The target is a response regulator from Mesorhizobium: MRKPLALIVEDEPMIVVDIEASLKQAGFAVASEPSCVRARQILALVEPDVVILDVLLQDGVSSSVAEELVARNIPFVVYSATDIEDRGEAFKAGTFVEKPADDSVLVALASSMARHPRLANTLPSG

The starting design is a 63-residue minibinder: SSEIGRRAARGFMEALRRGDAPALKRTYLEALDELKREGAPDEEIRELIELYVRFAMALIESQ

Structure prediction before any mutation:
């Protein structure tokens, strides 16, 4: 069974360090990027099984990242200090968690939401 | 690490040096397919994924 991949899109380094450590302890491989531009670049190279997405990053609102996640059916947690009601329809497809939250909440959500290799997709016929 | 993992690591370093994202991804996918064909343990596959992710992030940072 392969290790699920989580992507953290967050520009606050201390938040990334804490979440990354907790996700790794829970069995995830982890990628992280601090901006919308870099998140889009890493998404061209990897397909995460779950994303933890901050709404406001230094290069703007992450709505374009959320739109890509929706289009690719990648589940995501919207982890934000601000509500998302007027930020774009794509954020509504994510699971909202208000900052600050215990890392255990984020890990539990990520673990339950992560796309697992479906047994039908990875099983031999038989 | 395995011989497949060592070859992949060299390929990742070369791709990073050149800033060649398509080569980085191709090297990863070929190594992953090879490990799966050999029935490699989940731990070895996990190590490959983690290494690839580190190189992918480094390549993006360098651009």
């Amino acid at each position: 069974m392969r290790k699920p991949l989580a992507l953290i899109v967050e520009d606050e380094p201390m938040i990334v360090v804490d979440i990354e450590a907790s996700l790794k302890q829970a069995g995830f491989a982890v990628a992280s990027e601090p901006s919308c531009v870099r998140a889009r670049q890493i998404l061209a190279l990897v397909e995460p099984d779950v994303v933890i997405l901050d709404v406001l990053l230094q290069d703007g609102v992450s709505s374009s990242v959320a739109e890509e996640l929706v289009a690719r059916n990648i589940p995501f947690v919207v982890y934000s200090a601000t509500d998302i009601e007027d930020r774009g329809e794509a954020f509504k497809a994510g699971t909202f968690v208000e900052k600050p939250a215990d890392d255990s909440v984020l890990v539990a959500l990520a673990s339950s939401m992560a796309r697992h290799p479906r047994l039908a997709n990875t099983l031999p016929s038989g | 690490s395995s011989e497949i993992g060592r070859r992949a690591a060299r390929g990742f370093m070369e791709a990073l040096r050149r800033g060649d994202a398509p080569a980085l991804k191709r090297t990863y996918l070929e190594a992953l397919d090879e490990l799966k064909r050999e029935g490699a343990p989940d731990e070895e596959i996990r190590e490959l994924i983690e290494l690839y992710v580190r190189f992918a992030m480094a390549l993006i940072e360098s651009q």

The site spans the target's N-terminal loop (Met1 to Pro4), strand residues Leu5 and Ala29 to Glu33, and a helix carrying Arg38, Gln41, Ile42, Ala44 and Leu45, followed by Val46. The binder faces it with helix 3 and part of helix 2. All structures and binding effects here are computed, not measured. Each variant is made from, and compared with, the best design so far, called the template.

## Variant 1: I60L

Problem: Predict the consequence of I60L for target engagement.

Solution: Engagement is predicted to be far weaker. Ile60, on binder helix 3, rests against target Arg38, Gln41, Ile42 and Leu45, whereas leucine yields no reliable complex. Both side chains are hydrophobic and equal in size, so their branching probably matters.

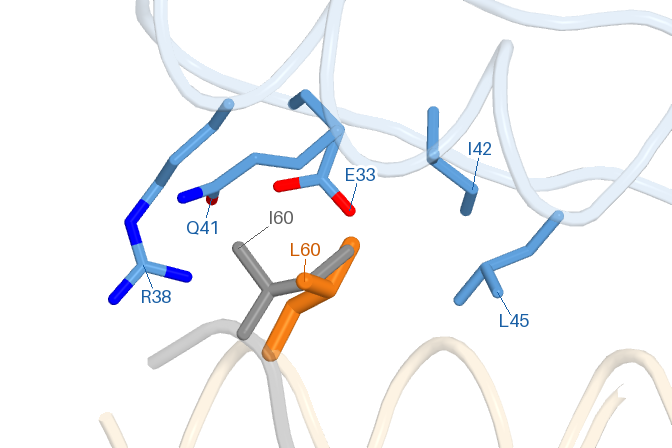
I60L, with the old side chain gray, the new one orange, and target residues including Arg38, Gln41, Ile42 and Leu45 blue. Throughout, dashed lines are the polar contacts of just the one model drawn; the discussion ignores those that don't recur across predictions.

## Variant 2: I49R

Problem: Would I49R make a stronger or a weaker candidate for binding?

Solution: Far stronger, by prediction. On helix 3, Ile49 only grazes target Lys3 and Ala29, while arginine hydrogen-bonds to the Lys3 backbone. That bond seems to outweigh both the like charge of nearby target Arg2 and binder Met57's lost contact with target Ser32. This variant becomes the template.

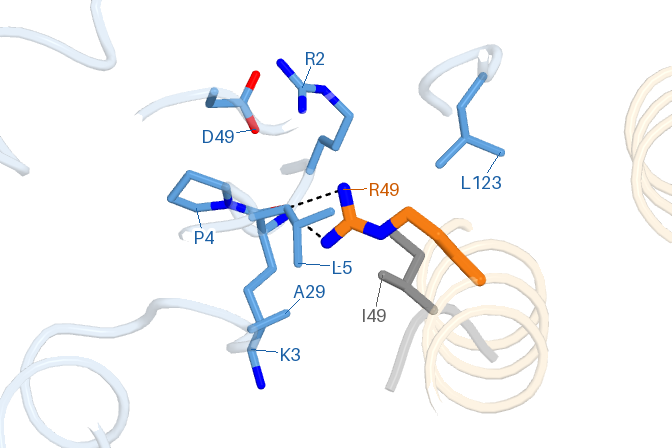
I49R beside target Arg2, Lys3 and Ala29.

## Variant 3: L24G

Problem: Explain briefly how L24G changes binding.

Solution: It sharply erodes predicted binding. Leu24, on helix 2, has no lasting target contact, yet glycine leaves the binder without a dependable placement. Removing the side chain may loosen the binder's own fold.

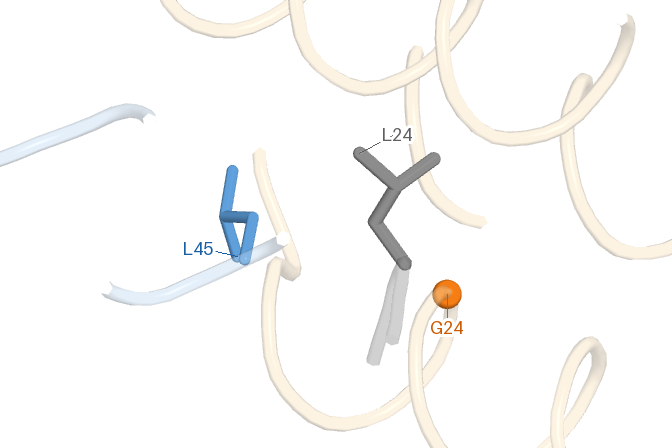
L24G, shown with target Leu45.

## Variant 4: A21Y and I60N

Problem: Predict how A21Y with I60N affects engagement.

Solution: Much weaker engagement is expected. Ala21, on helix 2, brushes target Leu45, and Ile60 lies against the same target helix; the variant has no convincing bound arrangement. Polar asparagine may suit that patch poorly, or tyrosine may crowd it, but the effects cannot be separated.

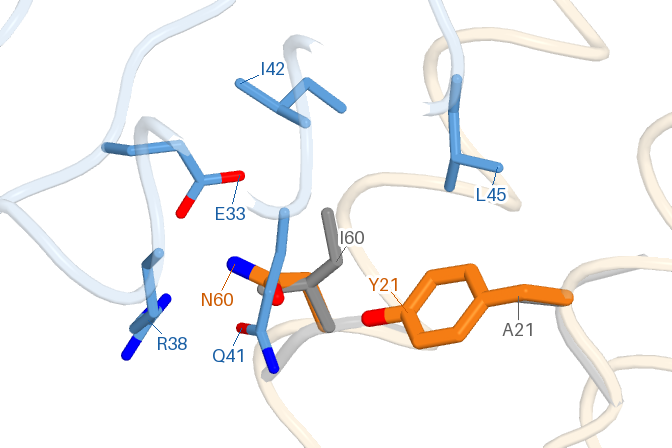
A21Y and I60N laid onto the template's pose, near target Arg38, Ile42 and Leu45.

## Variant 5: M57R and I60L

Problem: Is a variant with M57R and I60L a stronger or a weaker candidate?

Solution: Far weaker, as modelled. In the template, Met57 on helix 3 covers target Ala31 and Ile60 meets the target helix, but the variant's placement is uncertain. I60L is already damaging alone, so arginine's share is unclear.

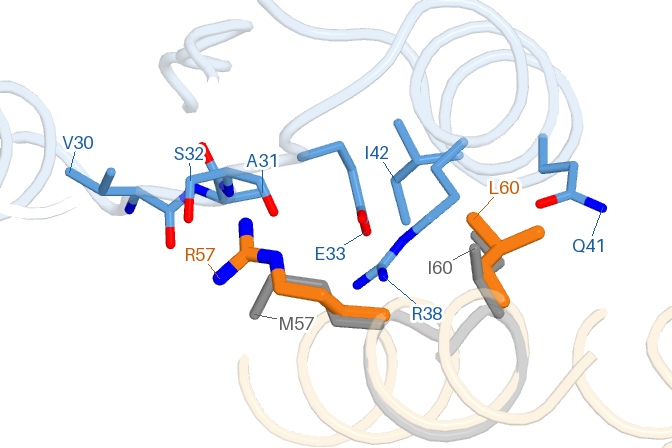
M57R and I60L overlaid on the template's pose, with target Ala31, Ser32 and Ile42.

## Variant 6: R49L and I60M

Problem: How do R49L and I60M together change binding?

Solution: They greatly erode predicted binding, and no trustworthy complex emerges. Leucine's side chain cannot replace Arg49's hydrogen bond to the target Lys3 backbone, and flexible methionine may fit the target helix less snugly than Ile60. Either could be responsible.

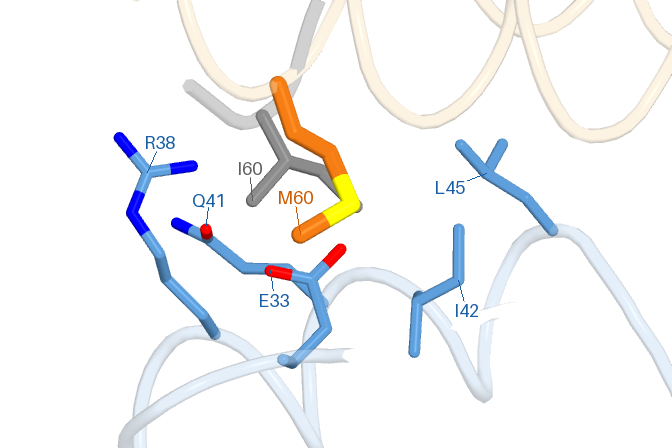
I60M beside target Arg38, Gln41, Ile42 and Leu45.

## Variant 7: Y28I

Problem: What does Y28I mean for target engagement?

Solution: Computed engagement is far weaker. Tyr28, on helix 2, makes no persistent target contact, yet the isoleucine variant cannot be placed reliably. The contacts do not explain this, though the ring may support the binder's helical packing.

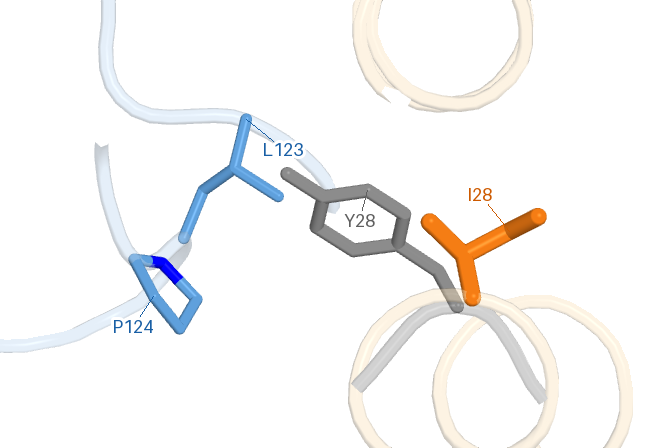
Y28I laid onto the template's pose, with target Leu123 and Pro124.

## Variant 8: L24K

Problem: Would L24K give a stronger or a weaker candidate?

Solution: Much weaker, the prediction suggests, with no settled binding position. Leu24 does not steadily touch the target, so the poor showing of both lysine and glycine points to a hydrophobic role within the binder.

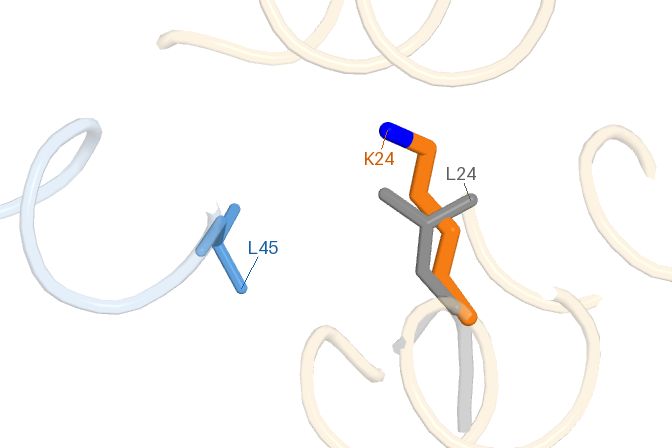
L24K overlaid on the template's pose, with target Leu45.

## Variant 9: I45L

Problem: Explain how I45L changes binding.

Solution: It leaves predicted binding about as is. Neither isoleucine nor leucine at this helix 3 position keeps contact with the target, which probably explains the tolerance. The template retains Ile45.

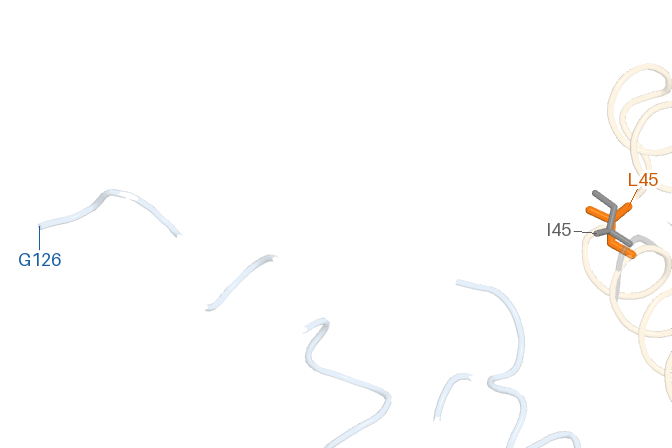
I45L, shown with target Gly126.

## Variant 10: M57K

Problem: Predict the effect of M57K on engagement.

Solution: Far weaker engagement is expected. Binder Met57 lies on target Ala31, while lysine gives no credible complex. Lysine is similarly long and flexible, but its charged tip is probably unwelcome over a nonpolar spot on the strand.

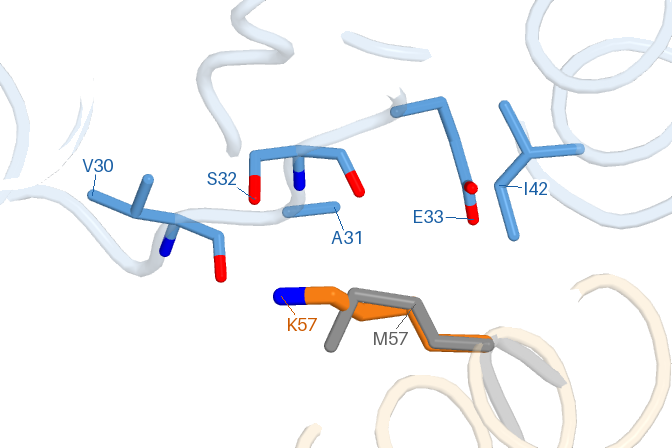
M57K laid onto the template's pose, near target Ala31, Ser32 and Glu33.

## Variant 11: I45A and E61A

Problem: Would I45A with E61A strengthen or weaken the candidate?

Solution: The pair is predicted to strengthen it. On helix 3, position 45 still has no steady partner, and Ala61 skims target Arg38 as Glu61 does in the template. Binder Ile60 even loses its contact with target Leu45, so the contacts do not explain the gain. Alanine's preference for helices may help, but neither mutation can be credited alone. Both enter the template.

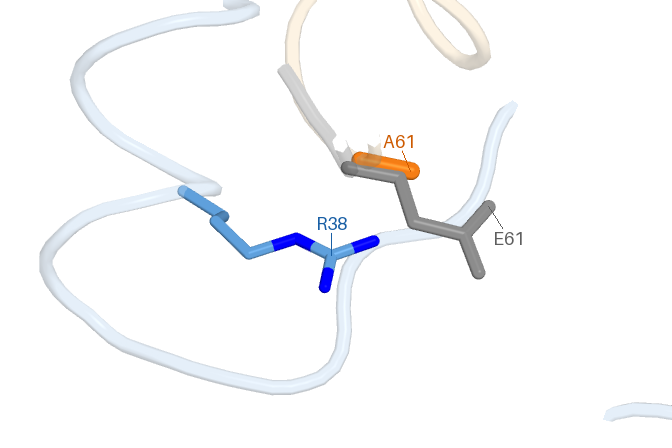
E61A beside target Arg38.

## Variant 12: K25D and M57Y

Problem: Explain how K25D with M57Y alters binding.

Solution: They severely erode modelled binding, leaving no well-defined complex. Lys25, on helix 2, hydrogen-bonds to the target Ala44 backbone and leans on Leu45, while binder Met57 covers target Ala31 and Ser32. Aspartate's short side chain cannot donate that bond, and tyrosine may be too bulky; their shares are unresolved.

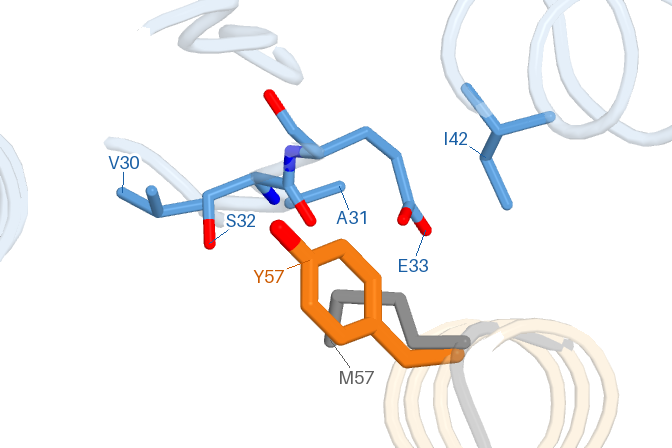
M57Y overlaid on the template's pose, near target Ala31 and Ser32.

## Variant 13: E50Q

Problem: Predict what E50Q does to engagement.

Solution: Predicted engagement is weaker. Glu50, on helix 3, forms a salt bridge with target Lys3, which glutamine hardly touches. Since the two side chains have similar shapes, the missing charge is the likely cause.

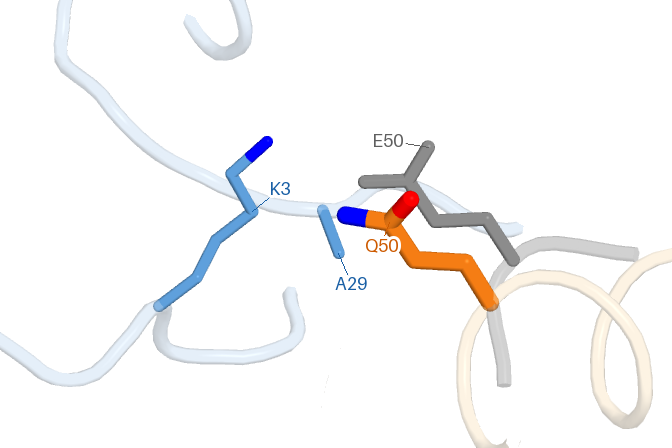
E50Q beside target Lys3 and Ala29.

## Variant 14: I60L

Problem: On the current template, does I60L make a stronger or a weaker candidate?

Solution: Far weaker again, by prediction. Leucine keeps target Gln41 and Ile42 but trades Arg38 for Leu45. Elsewhere, binder Arg46 and Val53 gain contacts with target Arg2 and Leu5 respectively, and binder Arg49 forms a salt bridge with target Asp49. These additions apparently cannot replace isoleucine's fit.

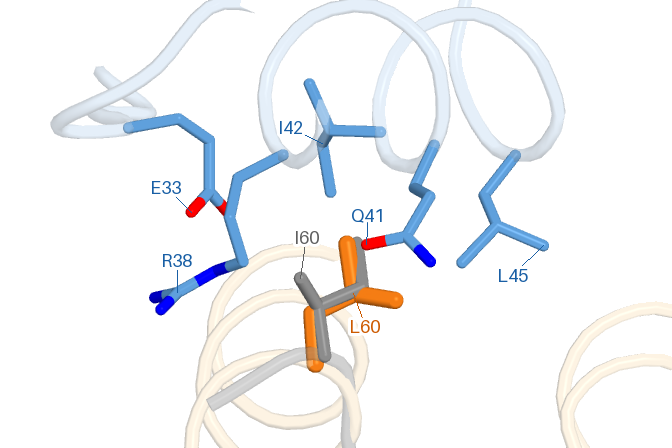
I60L among target Arg38, Gln41, Ile42 and Leu45.

## Variant 15: A40L and M57Y

Problem: How does binding respond to A40L with M57Y?

Solution: Predicted binding falls steeply, and the binder's placement becomes doubtful. Ala40 sits in a binder loop with no regular target contact, whereas Met57 meets target Ala31 and Ser32. That makes the rigid tyrosine ring the likelier cause, though it is not tested alone.

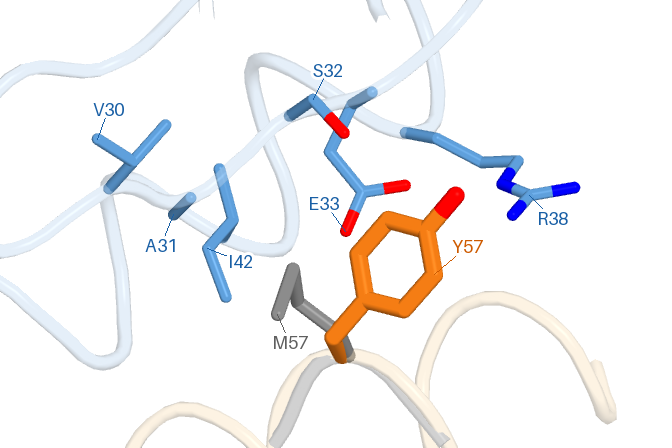
M57Y laid onto the template's pose, with target Ala31, Ser32 and Arg38.

## Variant 16: R49V

Problem: Predict the consequence of R49V for engagement.

Solution: Much weaker engagement is computed, with no reliable bound position. Binder Arg49 lies along target Arg2 and hydrogen-bonds to the Lys3 backbone. Valine, like the original isoleucine, lacks the reach and the donor groups that this position seems to need.

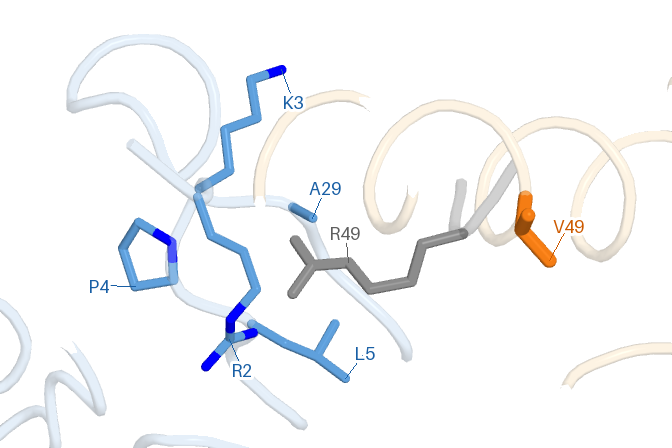
R49V overlaid on the template's pose, near target Arg2 and Lys3.

## Variant 17: R46D

Problem: Would the R46D variant be a stronger or a weaker candidate?

Solution: Far stronger, as modelled. On helix 3, Arg46 hydrogen-bonds to the target Met1 backbone and rests against Lys3. Aspartate keeps that packing and bonds to the Lys3 backbone instead. A negative charge plausibly suits a loop bearing Arg2 and Lys3 better than another positive one. Binder Tyr52 also gains contact with target Val46, while binder Ala56 loses target Leu45. R46D joins the template.

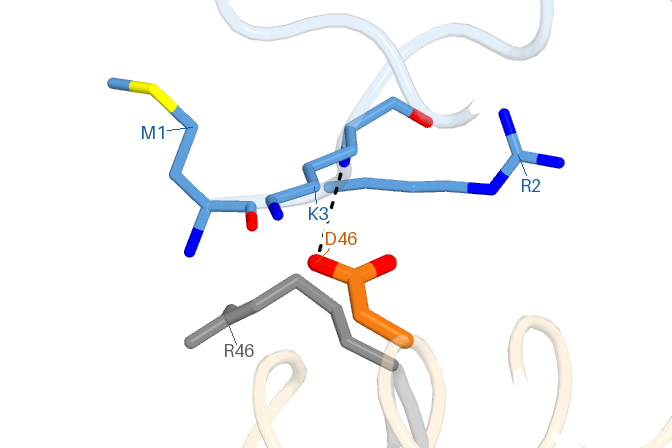
R46D beside target Met1, Arg2 and Lys3.

## Variant 18: I60F

Problem: Explain briefly how I60F changes binding.

Solution: It erodes predicted binding. Like leucine, phenylalanine keeps target Gln41 and Ile42 but exchanges Arg38 for Leu45. Binder Ala21 and Ala56 pick up target Leu45 and Ile42 respectively, while binder Met57 loses target Ser32. The larger ring may shift the binder into a poorer fit.

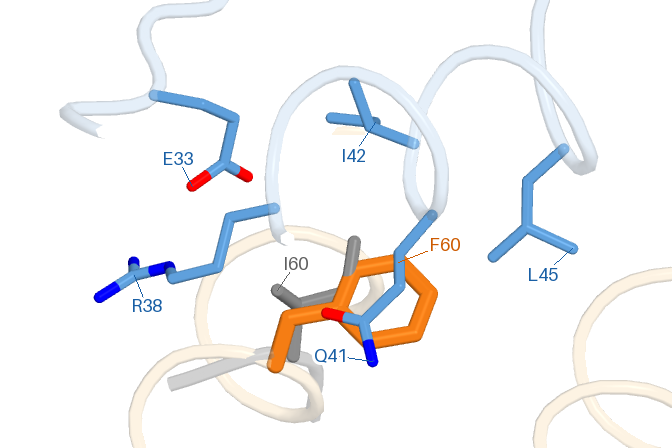
I60F among target Arg38, Gln41, Ile42 and Leu45.

## Variant 19: R49W and M57Y

Problem: Predict how R49W with M57Y affects engagement.

Solution: Far weaker engagement is expected. Trp49 lies against target Arg2 and Leu5 but lacks arginine's bond to the Lys3 backbone. Tyr57 keeps target Ala31 and swaps packing against Ser32 for a hydrogen bond. Binder Ala21, Ala56 and Ile60 gain contact with target Leu45 as binder Lys25 loses it, and binder Asp46 lets go of target Lys3. The loosened hold on that loop may be decisive, but neither mutation is isolated.

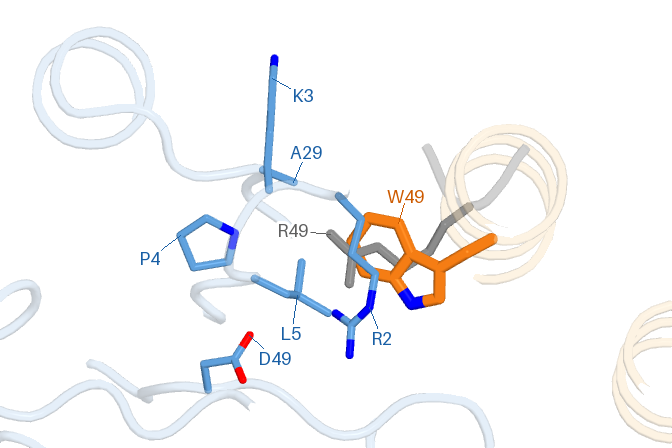
R49W beside target Arg2, Lys3 and Leu5.

## The final design

The best design is variant 17, which carries I45A, R46D, I49R and E61A and is predicted to bind far better than the start, with a confidently modelled interface: SSEIGRRAARGFMEALRRGDAPALKRTYLEALDELKREGAPDEEADELRELYVRFAMALIASQ

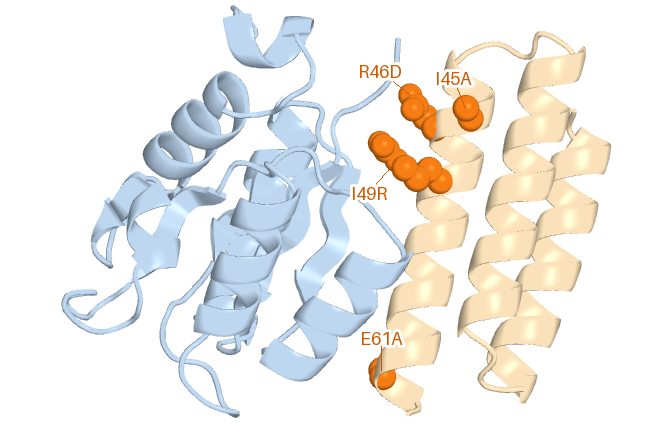
The final complex, with the target pale blue, the binder pale orange, and side chains that differ from the start as orange spheres.

## What this target wants

At the target's N-terminal loop, the predictions favor a polar grip on Lys3. Binder Asp46 and Arg49 hydrogen-bond to its backbone and Glu50 pairs with its charge, while binder Asp42 rests on target Met1. They disfavor arginine at binder position 46, hydrophobic residues at 49 and loss of the charge at 50.

Across the target's strand and helix, they favor closely fitted nonpolar side chains: binder Met57 over target Ala31 and Ser32, and binder Ile60 against target Arg38, Gln41 and Ile42. Binder Val53 also covers Ala31, and binder Lys25 and Tyr52 bond to the backbones of target Ala44 and Leu45 respectively, though none of these three is varied alone.

Elsewhere in the binder, the predictions favor alanines at 45 and 61 as a pair, and keeping Leu24 and Tyr28, probably for the fold. They argue against lysine at 57, against leucine or phenylalanine at 60 even when new contacts appear, and, less certainly, against arginine or tyrosine at 57.